# Side-chain replacements in a minibinder against a phage protein

The target was a phage protein, and the sequence shown may be a single domain of it. Its binding site spanned helix, strand and loop, mixing aromatic and aliphatic side chains with charged ones.

Target sequence: MRIKKMLSQHRRDFQAIYQCEHCEFEEKSSGYDDSFFHKNVIPKMVCKSCGLSAAQDYTPRETKYDDSVTI

Starting minibinder, 93 residues: SKAEQRLNNALLKFVKVYIRIVRGFRLKLERMLKEGYSKKELEKLRKEFNKDMLKIKEMAAKASAKELAIIIKKMERMGRRFMRKLEEIKASQ

Computed backbone of the complex, before any changes:
Amino acid sequence: MRIKKMLSQHRRDFQAIYQCEHCEFEEKSSGYDDSFFHKNVIPKMVCKSCGLSAAQDYTPRETKYDDSVTI
Amino acid sequence: SKAEQRLNNALLKFVKVYIRIVRGFRLKLERMLKEGYSKKELEKLRKEFNKDMLKIKEMAAKASAKELAIIIKKMERMGRRFMRKLEEIKASQ
Repeated sequence: MRIKKMLSQHRRDFQAIYQCEHCEFEEKSSGYDDSFFHKNVIPKMVCKSCGLSAAQDYTPRETKYDDSVTI
Repeated sequence: SKAEQRLNNALLKFVKVYIRIVRGFRLKLERMLKEGYSKKELEKLRKEFNKDMLKIKEMAAKASAKELAIIIKKMERMGRRFMRKLEEIKASQ
């Protein structure tokens, strides 16, 4: 699963459309805009349709705020 | 696989607990700043909290599903400790 489209964000909390790169299944879900979530959580998300996680070409998105910023 | 699903489930649980703790601490600290409690003491505590949370995230990034369960408990204890430190600042002022 990867972020296809950011829908909204308040501080670090966001809503996005996630899309599976293998079967194109889409799901609206929340996320947290820090490097841990983009780097470690998203690539481990298992697609509910095909059961696969992110491909090896996954590249984490940059955060809106540096990880050291308390927001 | 079942192993991948256990790791994914453990990571999702870690993230939910992590967000809850960060949000709770931030909201209480921001309220205390607005109520006129010491900015110096509150900013010192904020820096300590951020430092300890970064260490927990570093451990979680390389943890197994079993290790994540232990890290979640450690993080919950740390969260309670920082909430008590906020109460101590409030009681002293």

All structures and effects on binding described here came from computation, and none was measured in an experiment.

In the starting model, binder helix 1 lay along target residues Y32, F36, F37, V41, K44 and V46, and reached R11 and I71 farther on. Helix 2 met target D34, F36 and T70. Each candidate made one replacement in the current lead, the best design up to that point.

## N8->L

Replacing N8 in binder helix 1 with leucine gave a large predicted gain. The asparagine had rested against target V46, whereas leucine lay against K44 and M45. A nonpolar side chain probably suited the methionine and the hydrocarbon stem of the lysine better than an amide would.

Contacts also shifted elsewhere and may have contributed. Binder V15 traded target V41 for F36, binder N50 formed a hydrogen bond to the backbone of target S68, and binder L54 reached target D67. This candidate became the current lead.

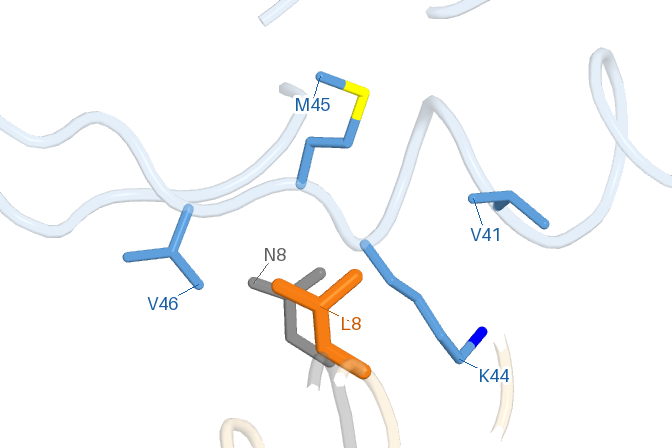
N8->L beside target V41, K44, M45 and V46, with the old side chain gray, the new one orange and target residues blue. These views use one predicted model apiece and draw its polar contacts as dashes; the text goes by what most predictions agree on, which may be fewer bonds.

## R26->E

The charge reversal R26->E in helix 1 left predicted binding about the same. Arginine had touched target R11 and I71, putting like charges close together. Glutamate might have paired with R11, but touched only T70, and binder N50 and L54 lost their links to target S68 and D67. Any relief from repulsion may have been offset by these losses. The lead kept R26.

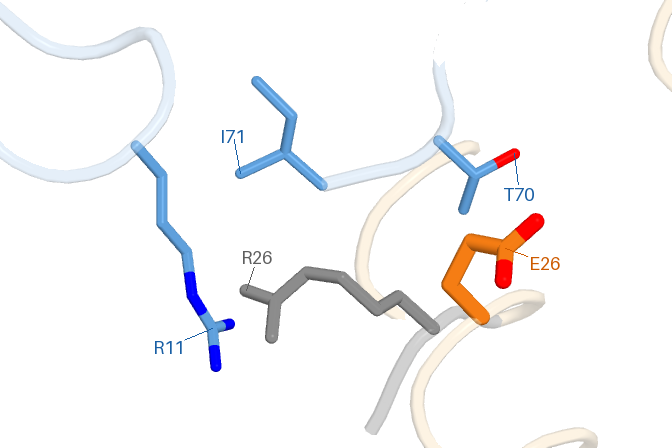
R26->E with target R11, T70 and I71.

## V15->Y

With V15->Y in helix 1, the candidate was predicted to bind far worse. Valine had nestled against target F36 and F37. The tyrosine variant could not be placed reliably on the target, so its contacts were unknown, although a ring too large for the space was a plausible cause. Valine stayed.

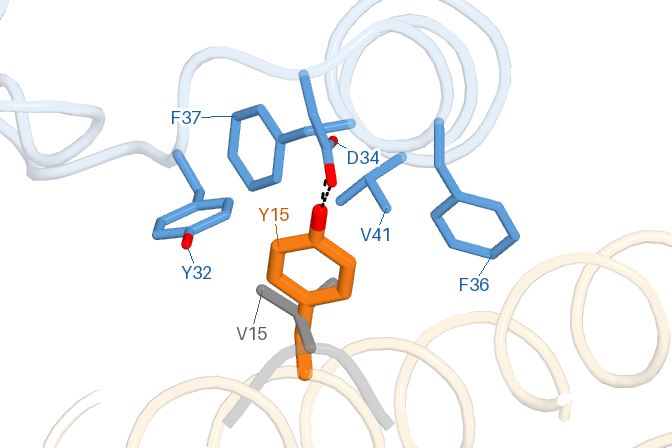
V15->Y with target Y32, D34, F36, F37 and V41.

## Y18->H

A predicted gain followed from Y18->H in helix 1. Both side chains leaned on target Y32, so the contacts did not explain the difference. The smaller, more polar histidine ring may simply have fitted more comfortably there. H18 joined L8 in the current lead.

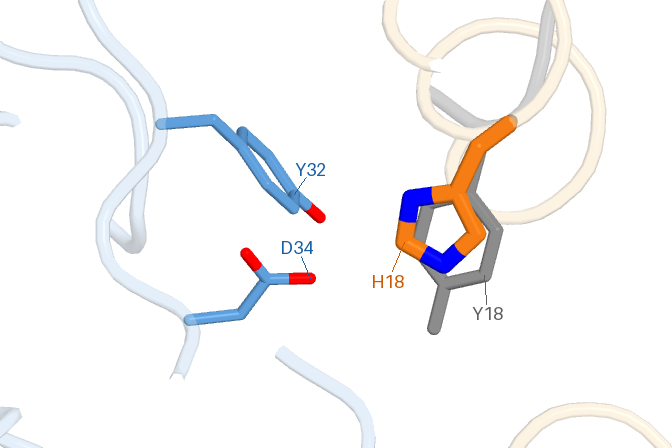
Y18->H with target Y32 and D34.

## L8->P

Exchanging binder L8 for proline produced a predicted loss. In the current lead, leucine touched target M45 and V46, while proline reached only K44. Proline has a shorter reach and lacks the backbone NH used in helical hydrogen bonds, so it probably compromised both the nonpolar contact and helix 1. Leucine was retained.

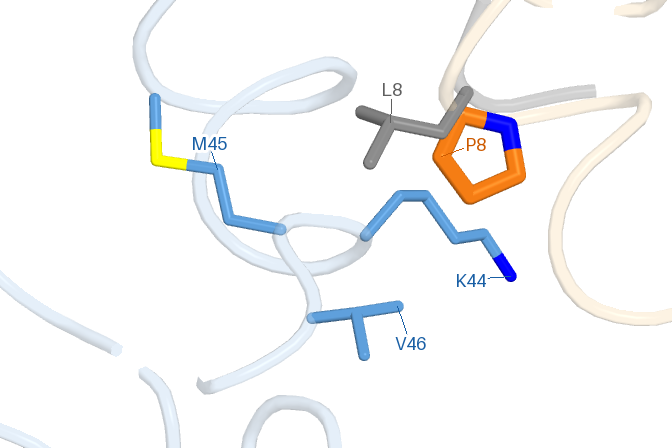
L8->P with target K44, M45 and V46.

## I19->R

The candidate carrying I19->R in helix 1 was predicted to bind better. Isoleucine had rested on target Y32. Arginine preserved that contact and added a salt bridge to target D13. Its long side chain can lie along an aromatic ring while delivering a positive charge beyond it, which likely accounted for the gain. R19 was carried forward with L8 and H18.

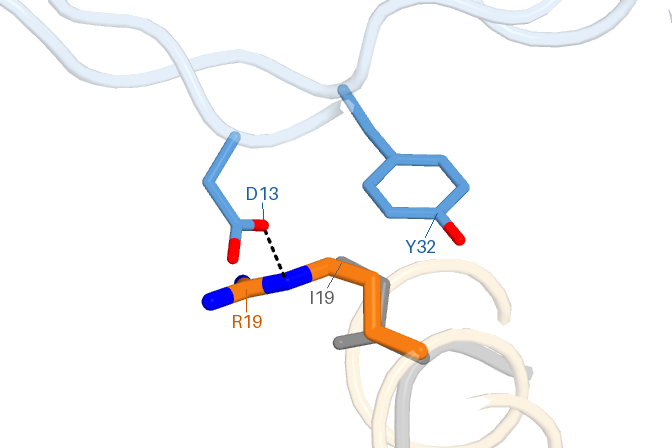
I19->R with target D13 and Y32.

## R26->Y

R26->Y made no appreciable difference to predicted binding. Tyrosine touched target R11, T70 and I71, just as arginine did in this lead, and binder R19 added close packing with target D13. As with glutamate, removing the positive charge beside R11 brought no benefit, suggesting that the apparent repulsion cost little. The lead was unchanged.

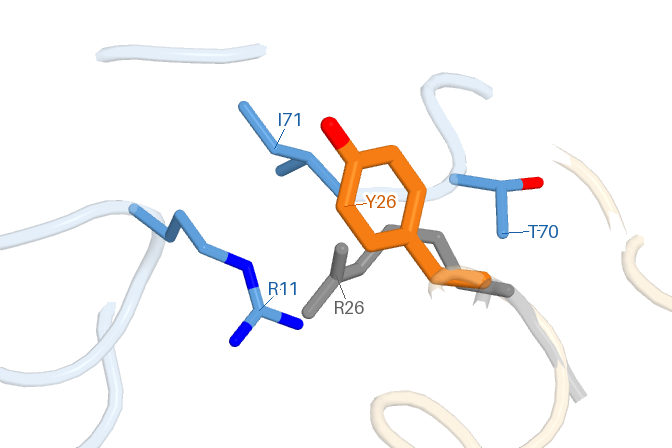
R26->Y with target R11, T70 and I71.

## V22->P

Placing proline at binder V22 caused a large predicted loss. Valine had only grazed target Y32, T70 and I71, and the variant yielded no trustworthy model of the complex. Such light contacts seemed unlikely to matter so much, making disruption of helix 1 the more probable explanation. The candidate was set aside.

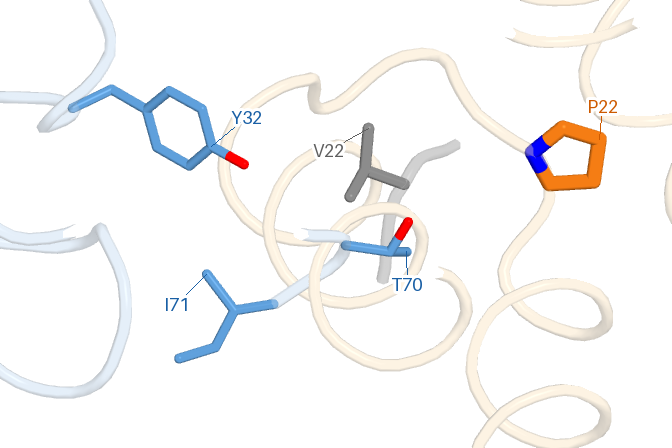
V22->P, with the variant laid onto the earlier design's pose, beside target Y32, T70 and I71.

## L7->W

After L7->W, near the start of helix 1, the design was predicted to bind worse. Leucine and tryptophan both lay against target K44, so the larger ring found no new partner. The contacts offered no clear reason for the loss, though tryptophan may have been harder to accommodate. L7 remained.

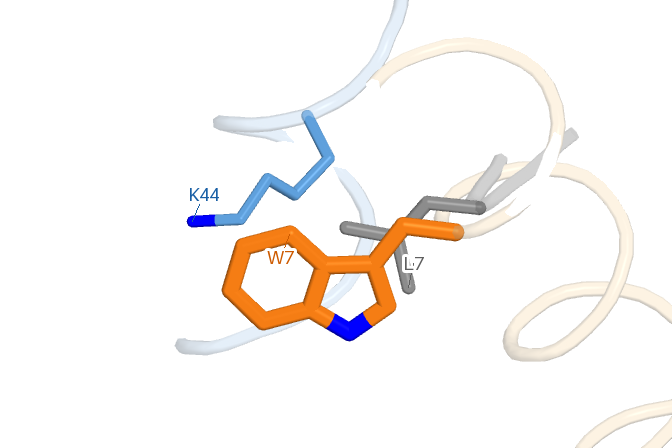
L7->W with target K44.

## R23->P

The replacement R23->P led to a large predicted loss. Neither residue made a persistent contact with the target. As at position 22, proline probably distorted helix 1, which held much of the binding surface. A residue can matter through its backbone even when its side chain has no partner. The lead kept R23.

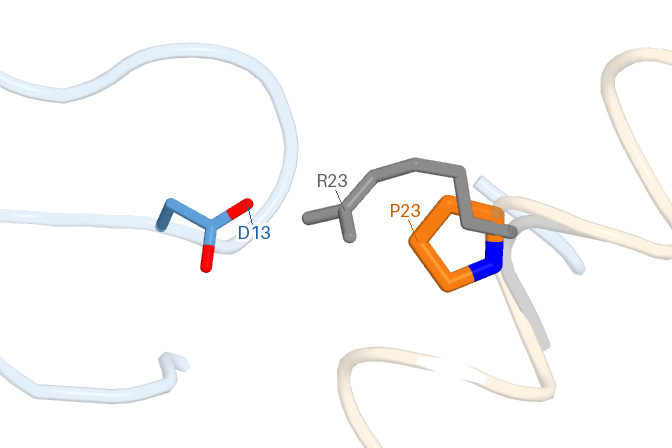
R23->P with target D13.

## A60->V

In helix 2, A60->V resulted in a predicted loss. Valine touched target F36, as alanine had, but binder L11, V15 and A61 all lost contact with that ring. The added bulk appeared to hold F36 away from the other side chains around it. Alanine was kept.

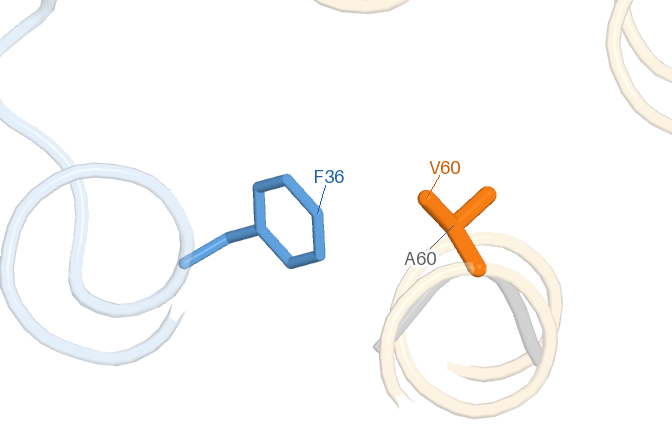
A60->V with target F36.

## V15->I

The V15->I candidate was predicted to bind worse. Isoleucine met target Y32, F36 and F37, the same partners valine had in the current lead. Those contacts alone did not explain the result, but together with the tyrosine candidate it suggested a space too snug for even one more carbon. V15 stayed in place.

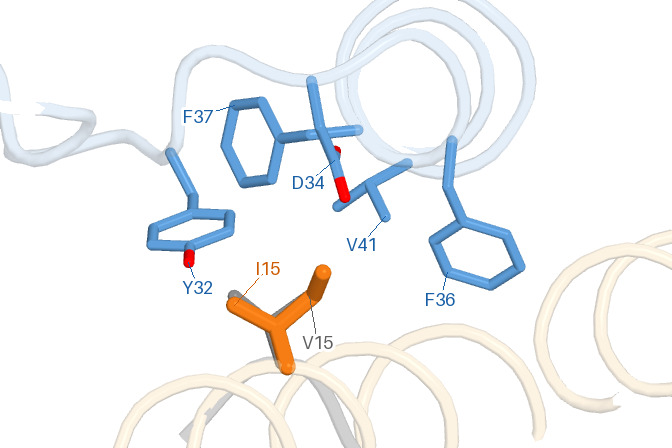
V15->I with target Y32, D34, F36, F37 and V41.

## K57->L

A predicted loss accompanied K57->L in helix 2. Lysine had both lain against target F36 and formed a salt bridge with D34, and leucine kept only the ring contact. Elsewhere, binder R46 gained a hydrogen bond to target T70, while binder N50 lost its bond to the S68 backbone. The missing charge pair was the likeliest cause, and lysine was retained.

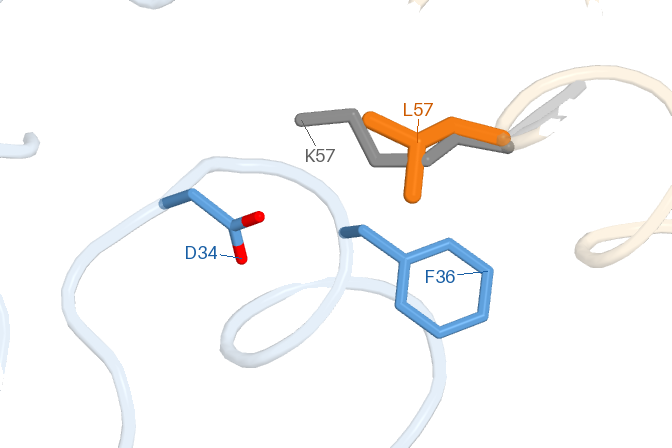
K57->L with target D34 and F36.

## V15->Y alongside H18 and R19

Tried in a lead that now contained H18 and R19, V15->Y again gave a large predicted loss. This time its contacts could be examined. Tyrosine kept valine's partners, target Y32, F36 and F37, reached D34 and V41, and formed hydrogen bonds to D34 and the F37 backbone.

The rest of the interface shifted, however. Binder V22 reached target T70, binder F25 reached I71, and binder R46 moved from T70 to I71. Binder N50 lost its bond to the S68 backbone, and binder K57 left F36. The bulky ring probably pushed the binder out of its preferred seating, at a cost that its own added contacts could not repay. The lead stood.

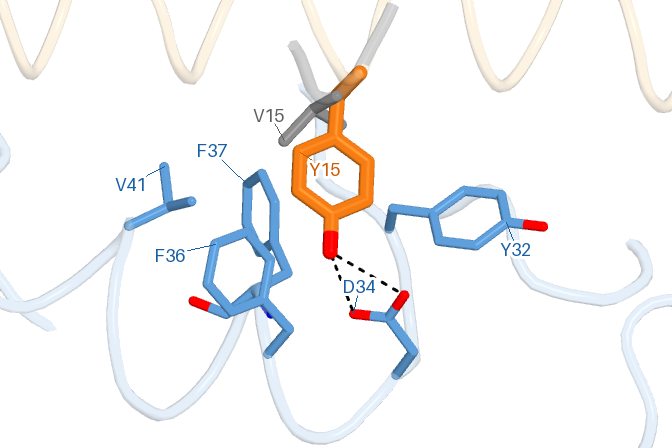
V15->Y with target Y32, D34, F36, F37 and V41.

## R23->E

With the charge reversal R23->E, the binder was predicted to bind worse. Neither side chain held a lasting target contact, so there was no direct explanation. Binder V22 and F25 picked up target T70 and I71, respectively, and binder R46 moved from T70 to I71. A negative charge may have been unfavorable in the neighborhood of target D13. Arginine was kept.

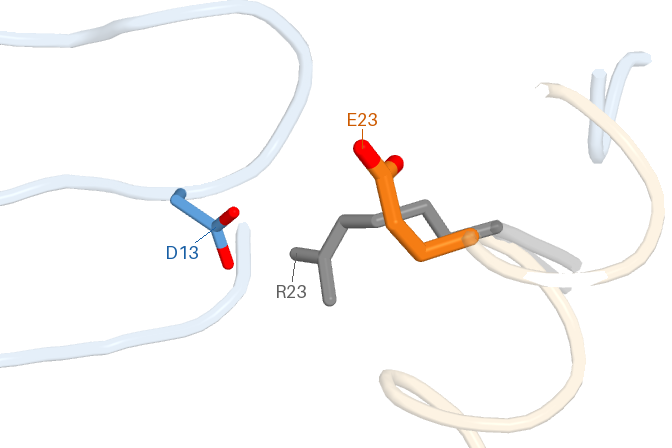
R23->E with target D13.

## R19->M

Changing binder R19 to methionine brought a predicted loss. Methionine still lay against target Y32 but could not form the salt bridge to D13. Isoleucine and methionine thus both touched the ring and both ranked below arginine, supporting the inference that the charge pair mattered. R19 was retained.

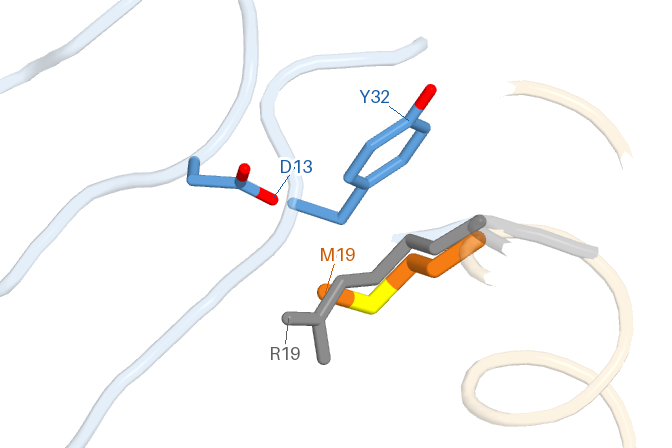
R19->M with target D13 and Y32.

## The final design: N8->L, Y18->H and I19->R

The best design overall carried N8->L, Y18->H and I19->R. It had a confidently modelled interface and was predicted to bind far better than the start.

Final sequence: SKAEQRLLNALLKFVKVHRRIVRGFRLKLERMLKEGYSKKELEKLRKEFNKDMLKIKEMAAKASAKELAIIIKKMERMGRRFMRKLEEIKASQ

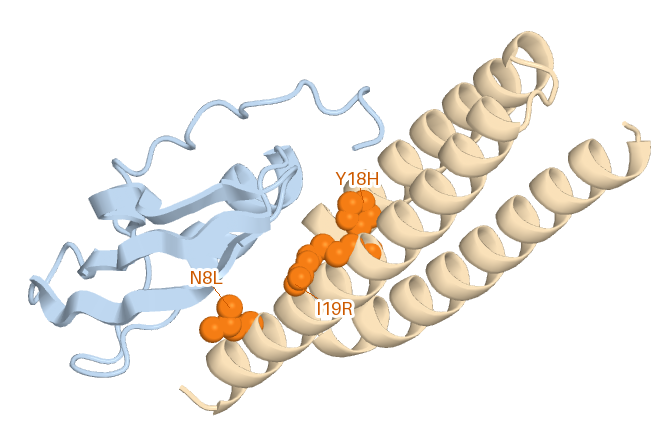
The whole final complex, with the target pale blue, the binder pale orange and the side chains from N8->L, Y18->H and I19->R as orange spheres.

## What the target wants from a binder

The predictions favored a close nonpolar fit around target F36, supplied by binder L11, F14, V15, A60 and A61. Small side chains suited this center, with valine at 15 and alanine at 60. Leucines were preferred at 7 and 8, against target K44 and M45, and histidine outranked tyrosine at 18, against target Y32.

Long, positive side chains were favored where a target acid adjoined a ring: binder R19 at D13 and Y32, and binder K57 at D34 and F36. Binder R46 and N50 engaged the target loop containing S68 and T70, but were never varied. Position 26 accepted arginine, glutamate or tyrosine about equally.

The predictions argued against extra bulk at 7, 15 or 60, removing the positive charge at 19 or 57, placing glutamate at 23, and introducing proline into helix 1, even where the side chain scarcely met the target.